# Mutating a minibinder against a MoaD/ThiS family protein

Our target was a MoaD/ThiS family protein from a Bacillota bacterium: MARIVLHLTLRKHAEEKEIELSLQEPMPLLGFLASRQIPADQVGLVVRNGRWEDKNTCLIHNDDRIELFPFLQGG

Our starting binder was an 80-residue miniprotein: SPMLERAAIRLVKSPEAIRRLAELDPDAGQMARDMLSVSRSAERSGDPHIAAYLLRMTRSFIARFPDIVPEVIREVLGNQ

A model of the two together, with the target as the first chain:
């Protein structure tokens, strides 16, 4: 199963901080976000299996661990 | 303060520090755990996008918890 971990303020979009998916074929990350009503413009960093991924081209594979971090403004 | 930023990044690598942050404010503890995760990814990958995010995250952490972060730094790191 794929595991999608929501960090920081992104957690407000789900009851569980970790979402599990059983995938028969790769799913676009943007499609997943839309299906869960998670605003893609609030996602600032995507780490797939410990490596950076561009959120606009990221595909979720079965057995992936994907960590999503919010877009941080200011600082 | 670049010195405070460097100290905060070092701080979140300490389990004692994360425990103290969480005792003072659960949100600070959680943000520190998230920072540790990003820090590990940055070190493992060498990816500049992750490193840049960690820096922005560190600045946000300090700004959001302006009394707690320096206090725990002094408590845990200042007595080295």
């Amino acid at each position: 199963m794929a595991r999608i971990v929501l960090h920081l303020t992104l957690r407000k979009h789900a009851e569980e901080k970790e979402i599990e998916l059983s995938l028969q074929e790769p799913m676009p990350l943007l499609g997943f976000l839309a299906s869960r009503q998670i605003p893609a413009d609030q996602v600032g960093l995507v780490v797939r299996n410990g490596r950076w991924e561009d959120k606009n081209t990221c595909l979720i594979h079965n057995d992936d661990r994907i960590e999503l971090f919010p877009f941080l403004q200011g600082g | 303060s670049p010195m405070l930023e460097r100290a905060a990044i070092r701080l979140v690598k300490s389990p004692e520090a994360i425990r103290r942050l969480a005792e003072l404010d659960p949100d600070a503890g959680q943000m520190a755990r998230d920072m540790l995760s990003v820090s590990r990814s940055a070190e493992r990958s060498g990816d500049p996008h992750i490193a840049a995010y960690l820096l922005r995250m560190t600045r946000s952490f300090i700004a959001r918890f302006p009394d707690i972060v320096p206090e725990v730094i002094r408590e845990v790191l200042g007595n080295q």

The site lay largely on the target's strands, at H7, L45, V47, E67, F69 and P70. Loops supplied L8, N49, G50, R51, W52 and L72, and a helix supplied R11. The binder faced this surface with helix 3, helix 4 and the loop between them.

Nothing was measured at the bench: all structures and effects on binding were computed. Each design was compared with the best so far, which we'll call the reference.

## Q30→N

We began on binder helix 3, where Q30 hydrogen-bonded to target R11 and packed against it. Per the model, Q30→N probably left recognition of the target intact, and the reference stayed. The shorter asparagine hardly reached R11, suggesting that this contact contributed little.

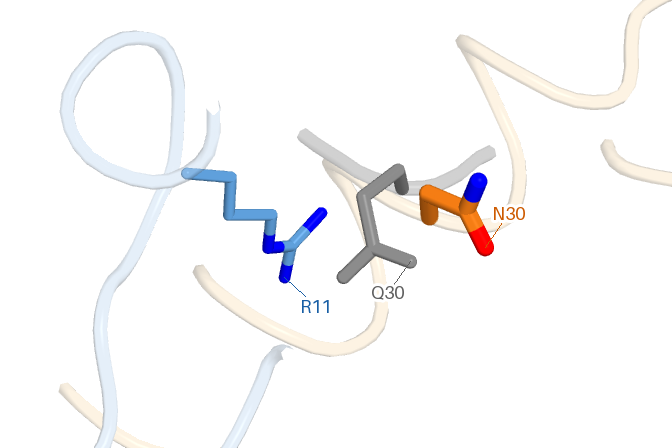
Q30→N beside target R11, with the old side chain in gray, the new one in orange and target residues in blue. Each close-up shows one of several predicted models, with close polar atoms joined by dashes; some don't hold up in repeat predictions, and the text doesn't count them.

## M31→F

Let's talk about M31→F. Next door on helix 3, the binder's methionine rested against target L8. The mutation was predicted to help binding, and this design became the reference. Phenylalanine touched the same leucine, so the partners alone didn't explain the gain. Perhaps a rigid ring offered a better hydrophobic surface than a flexible chain.

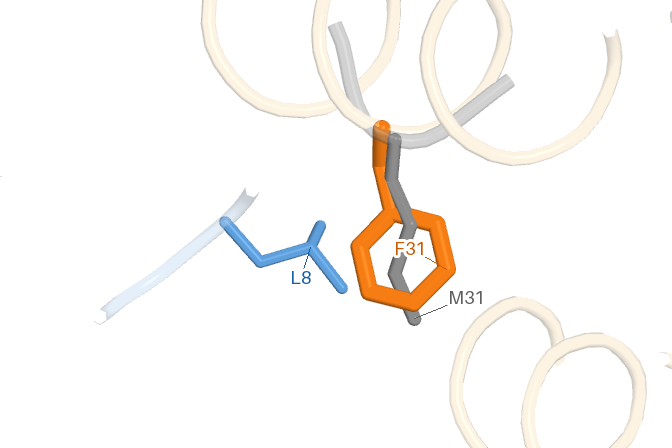
M31→F with target L8.

## Q30→E

Here we examined Q30→E. With F31 in place, the binder's glutamine simply packed against target R11. Predicted binding was essentially unaffected, so we kept Q30. Glutamate preserved the packing and added a salt bridge to R11. As with asparagine, the details seemed to matter little, possibly because water competed for these polar groups.

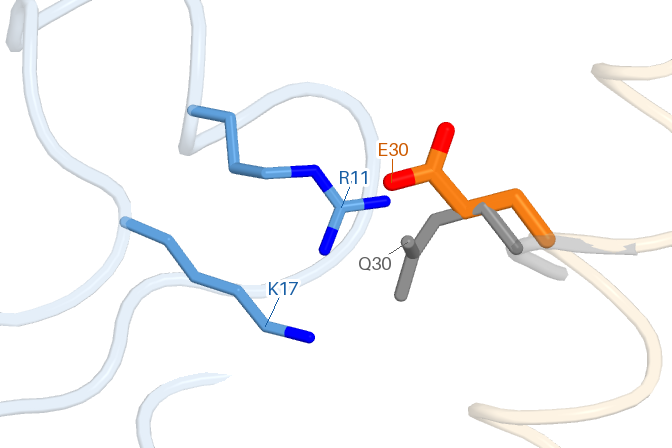
Q30→E with target R11 and K17.

## D47→W

In the binder's connecting loop, D47 lay against target W52. With D47→W, the binder was expected to hold the target far more loosely, and the mutation was dropped. No reliable bound arrangement emerged, so we had no new contacts to inspect. The large ring may have crowded the site or disturbed the loop.

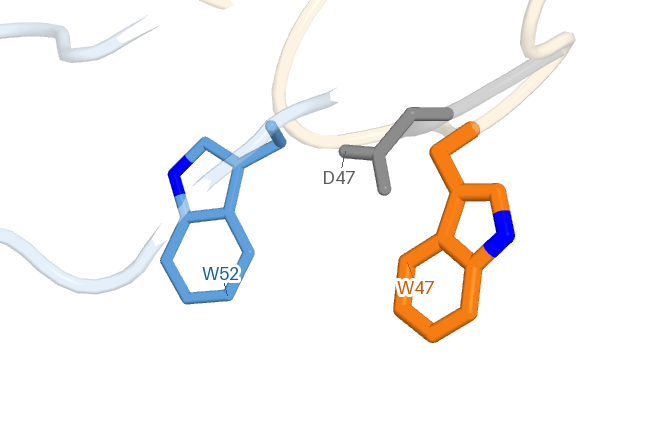
D47→W near target W52, with the variant overlaid on the earlier design's pose.

## V38→A

Back on helix 3, binder V38 sat against L45 and F69 on the target's strands. Per the model, V38→A probably enhanced recognition a great deal, and the reference now carried both F31 and A38.

Alanine touched only F69. Elsewhere, binder S41 gained a contact with target G50, while binder S37 lost its hydrogen bond to target E67. Valine branches close to the backbone and suits helices poorly, so removing it may have let this helix settle more comfortably.

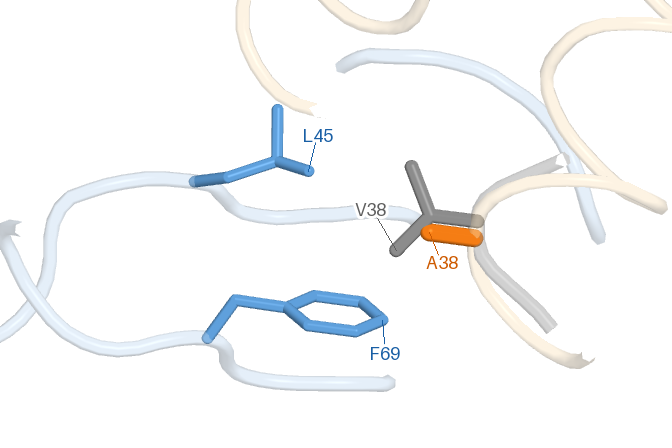
V38→A with target L45 and F69.

## D47→Y

Consider D47→Y, again at the binder's loop aspartate that touched target W52. It was predicted to hurt binding badly, and D47 stayed. Once more, the model couldn't place the binder with confidence. Both aromatics had fared alike, suggesting that the loop either lacked room for a ring or relied on aspartate for its shape.

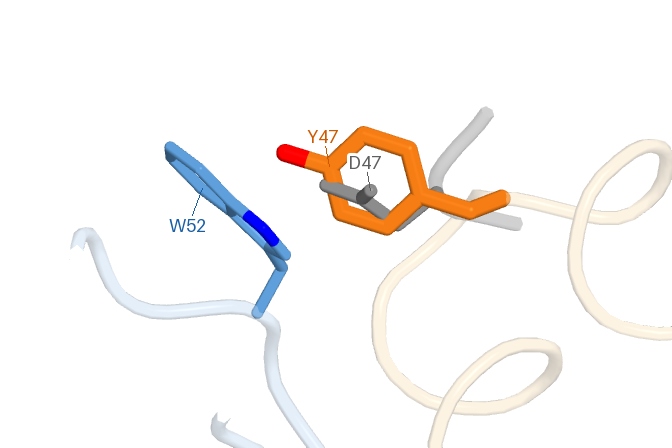
D47→Y near target W52, with the variant overlaid on the earlier design's pose.

## A38→L

Next we examined A38→L, where the binder's alanine touched target F69. Computed binding was about the same, so A38 remained. Leucine reached both L45 and F69, and the hydrogen bond from binder S37 to target E67 returned.

Notice what that told us: a larger side chain could fit here. Alanine and leucine both favor helices, so valine's drawback was more likely its branching than its bulk.

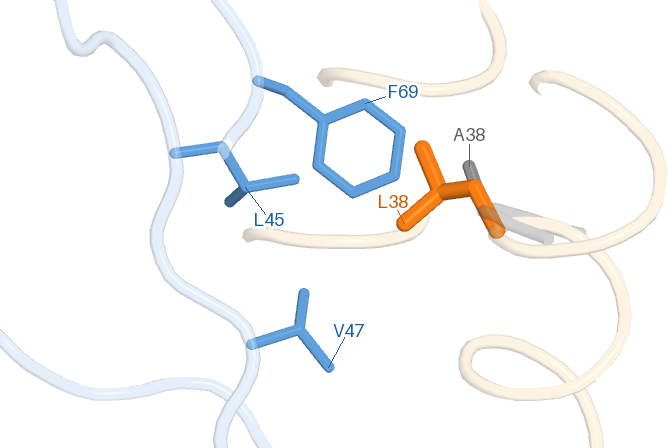
A38→L with target L45, V47 and F69.

## M57→Q

On helix 4, binder M57 packed against target L8 and F69. Once M57→Q was made, modelled binding was much weaker, and we retained methionine. Glutamine gave up both partners and touched L72 instead. Its length was similar, but its polar amide was presumably a poor match for this greasy patch.

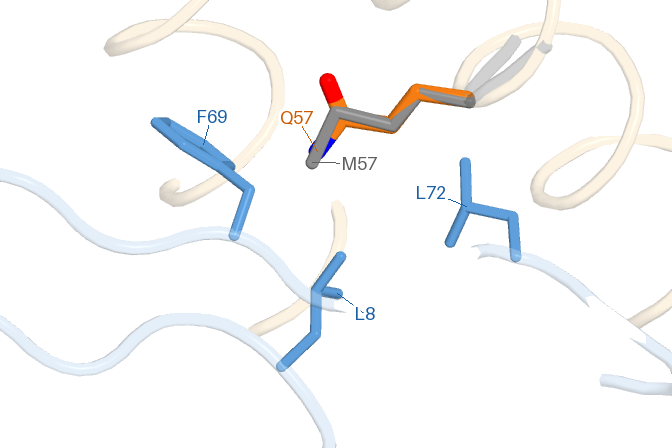
M57→Q with target L8, F69 and L72.

## I50→E

Also on helix 4, binder I50 nestled against target V47, R51 and W52. Per the model, I50→E probably impaired recognition severely, and it was discarded.

Glutamate kept V47 and W52 and even hydrogen-bonded to the W52 backbone. But it lost R51, despite their opposite charges, and binder S41 came away from target G50. The new bond apparently couldn't replace a well-fitted hydrophobic side chain.

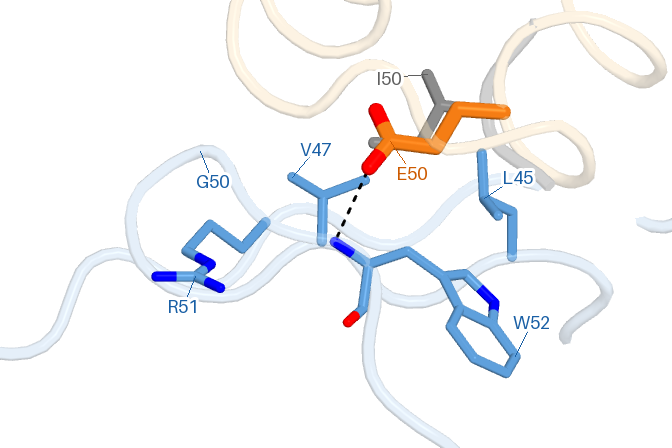
I50→E with target L45, V47, G50, R51 and W52.

## D34→E

Let's turn to D34→E on helix 3. The binder's aspartate packed against target H7 and L8, hydrogen-bonded to H7 and the L8 backbone, and formed a salt bridge with R11. The mutation was predicted to hurt binding greatly, so D34 stayed.

Glutamate kept all of that except the backbone bond. Farther along, though, binder A38, S41 and D47 lost their respective contacts with target F69, G50 and W52. The charge was unchanged, so the extra methylene likely pushed the binder out of position.

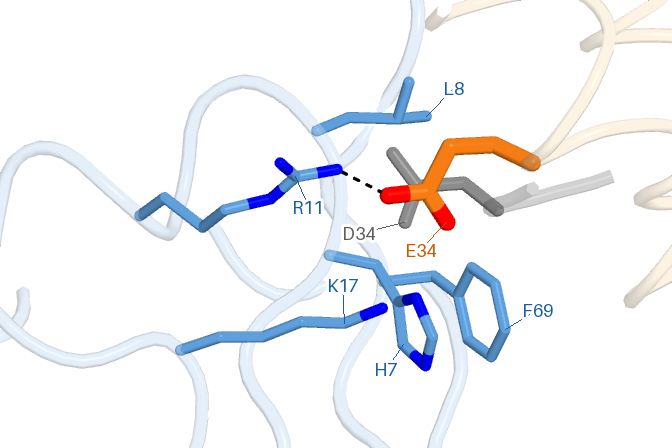
D34→E with target H7, L8, R11, K17 and F69.

## H49→I

Here we examined H49→I, where the histidine of binder helix 4 leaned on target W52. Predicted binding hardly changed, and the reference stood. Isoleucine also packed against W52, although binder D47 no longer did. This position seemed to need some surface against the tryptophan without requiring a ring.

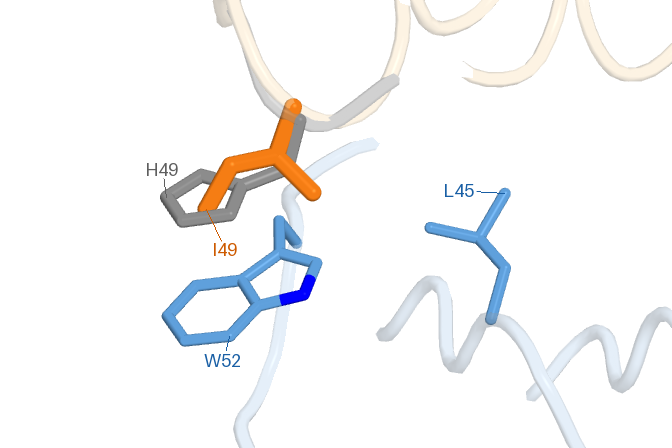
H49→I with target L45 and W52.

## I50→V

We returned to binder I50 and its target partners V47, R51 and W52. With I50→V in place, the binder was expected to bind far more loosely, so we kept isoleucine. Valine reached only W52, and binder S41 again lost target G50. Taken with the glutamate result, this suggested that the spot needed both hydrophobic character and isoleucine's full reach.

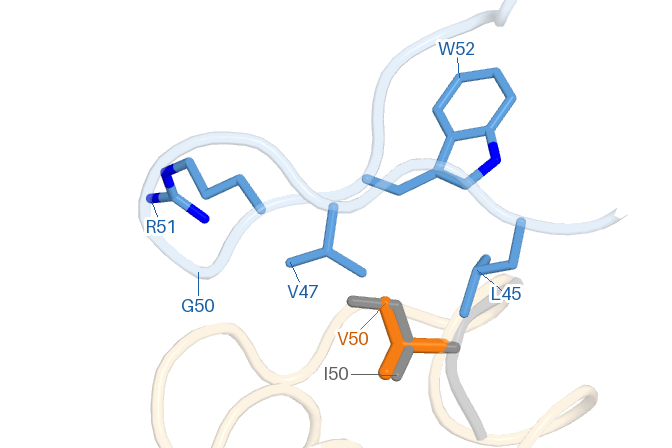
I50→V with target L45, V47, G50, R51 and W52.

## S41→G

Binder S41, on helix 3, lay against the target's loop at G50. Per the model, S41→G probably impaired recognition sharply, and it wasn't carried forward. Glycine only grazed G50. Removing the side chain may have left a gap, and glycine's flexibility may also have loosened the helix.

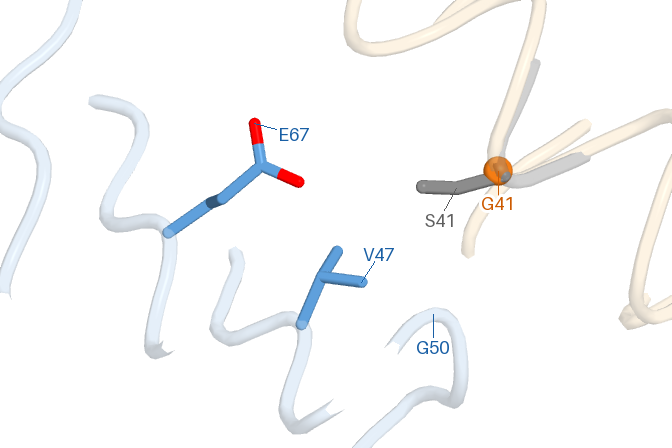
S41→G with target V47, G50 and E67.

## R44→Y

Now let's talk about R44→Y. This arginine on binder helix 3 had no lasting contact with the target. The mutation was predicted to help binding, and Y44 joined F31 and A38 in the reference.

Tyrosine packed against target G50 and R51. Glycine leaves its backbone exposed, which plausibly suited a flat ring. Removing a positive charge near R51 may have helped too.

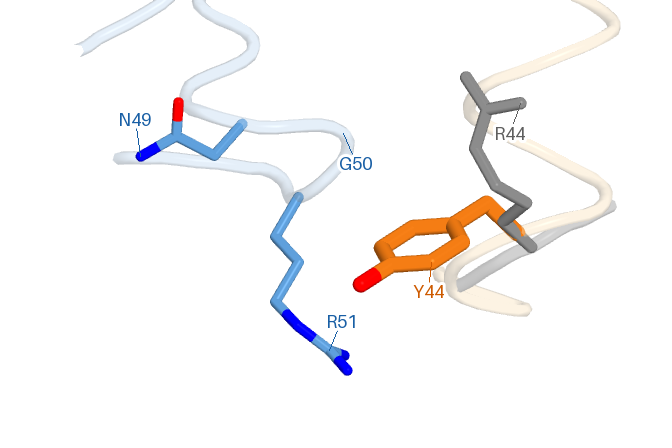
R44→Y with target N49, G50 and R51.

## S37→N

We then examined S37→N on helix 3, where the binder's serine only brushed target H7, E67 and F69. Computed binding was greatly diminished, and S37 remained. Asparagine packed against H7, which didn't by itself explain the loss. Perhaps the larger side chain was cramped there, so even a lightly touching residue could be hard to replace.

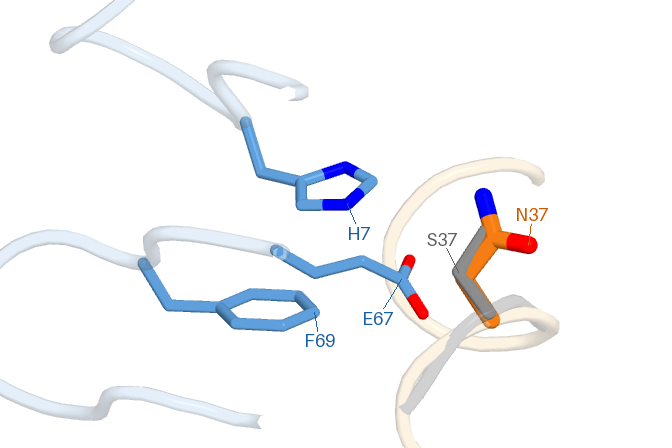
S37→N with target H7, E67 and F69.

## M57→R

In the current reference, binder M57 touched target L8, F69 and L72. Once M57→R was introduced, the binder was predicted to bind far more weakly, and methionine stayed. The model found no dependable placement for this design. Like glutamine, arginine brought a polar group to a hydrophobic patch, the likely problem for both.

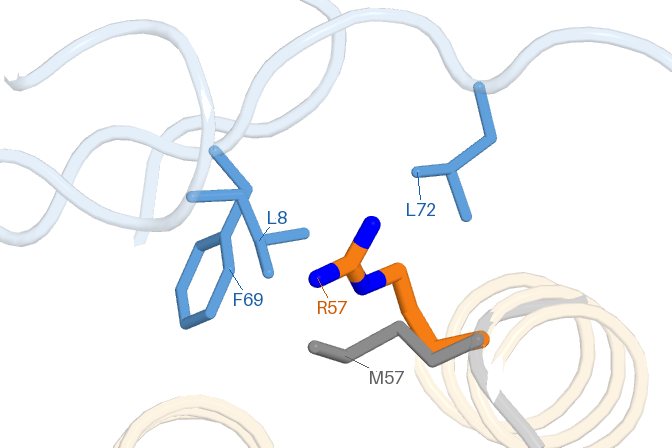
M57→R near target L8, F69 and L72, with the variant overlaid on the earlier design's pose.

## M31→F, V38→A and R44→Y together

The best design overall carried these three mutations: SPMLERAAIRLVKSPEAIRRLAELDPDAGQFARDMLSASRSAEYSGDPHIAAYLLRMTRSFIARFPDIVPEVIREVLGNQ

It was predicted to bind far better than the starting design, and its interface was modelled with confidence.

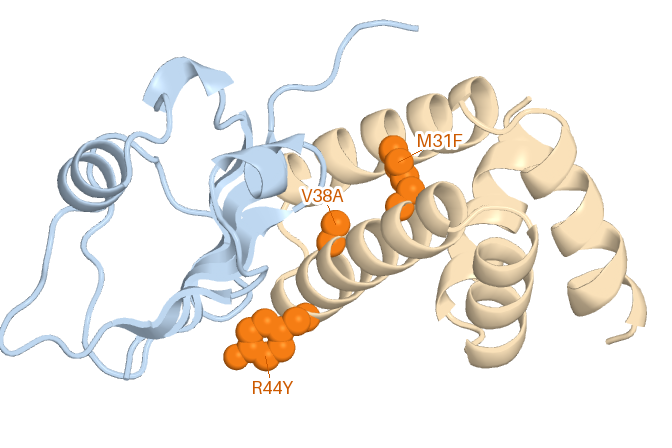
The whole final complex, with the target in pale blue, the binder in pale orange and side chains that differ from the start as orange spheres.

## What this target wants

So what did the predictions favor? On binder helix 4, they favored hydrophobic side chains that fitted closely: I50 against target V47, R51 and W52, and M57 against target L8, F69 and L72. Binder Y53 packed on target L45, F69, P70 and L72 and hydrogen-bonded to the P70 backbone. It looked central, but was never mutated.

On helix 3, they favored a short acid at 34, able to reach target H7, R11 and the L8 backbone. Aromatic rings suited 31, over target L8, and 44, over target G50 and R51. Position 38 preferred alanine or leucine to valine, and serines suited 37 and 41. Positions 30 and 49 tolerated the mutations tried, and an added salt bridge at 30 brought no clear predicted gain.

The predictions argued against polar or charged residues at 57, glutamate or valine at 50, and bulky aromatics in place of D47. They also disfavored lengthening D34, asparagine at 37 and glycine at 41. Throughout, how well a side chain fitted seemed to matter more than how many contacts it made.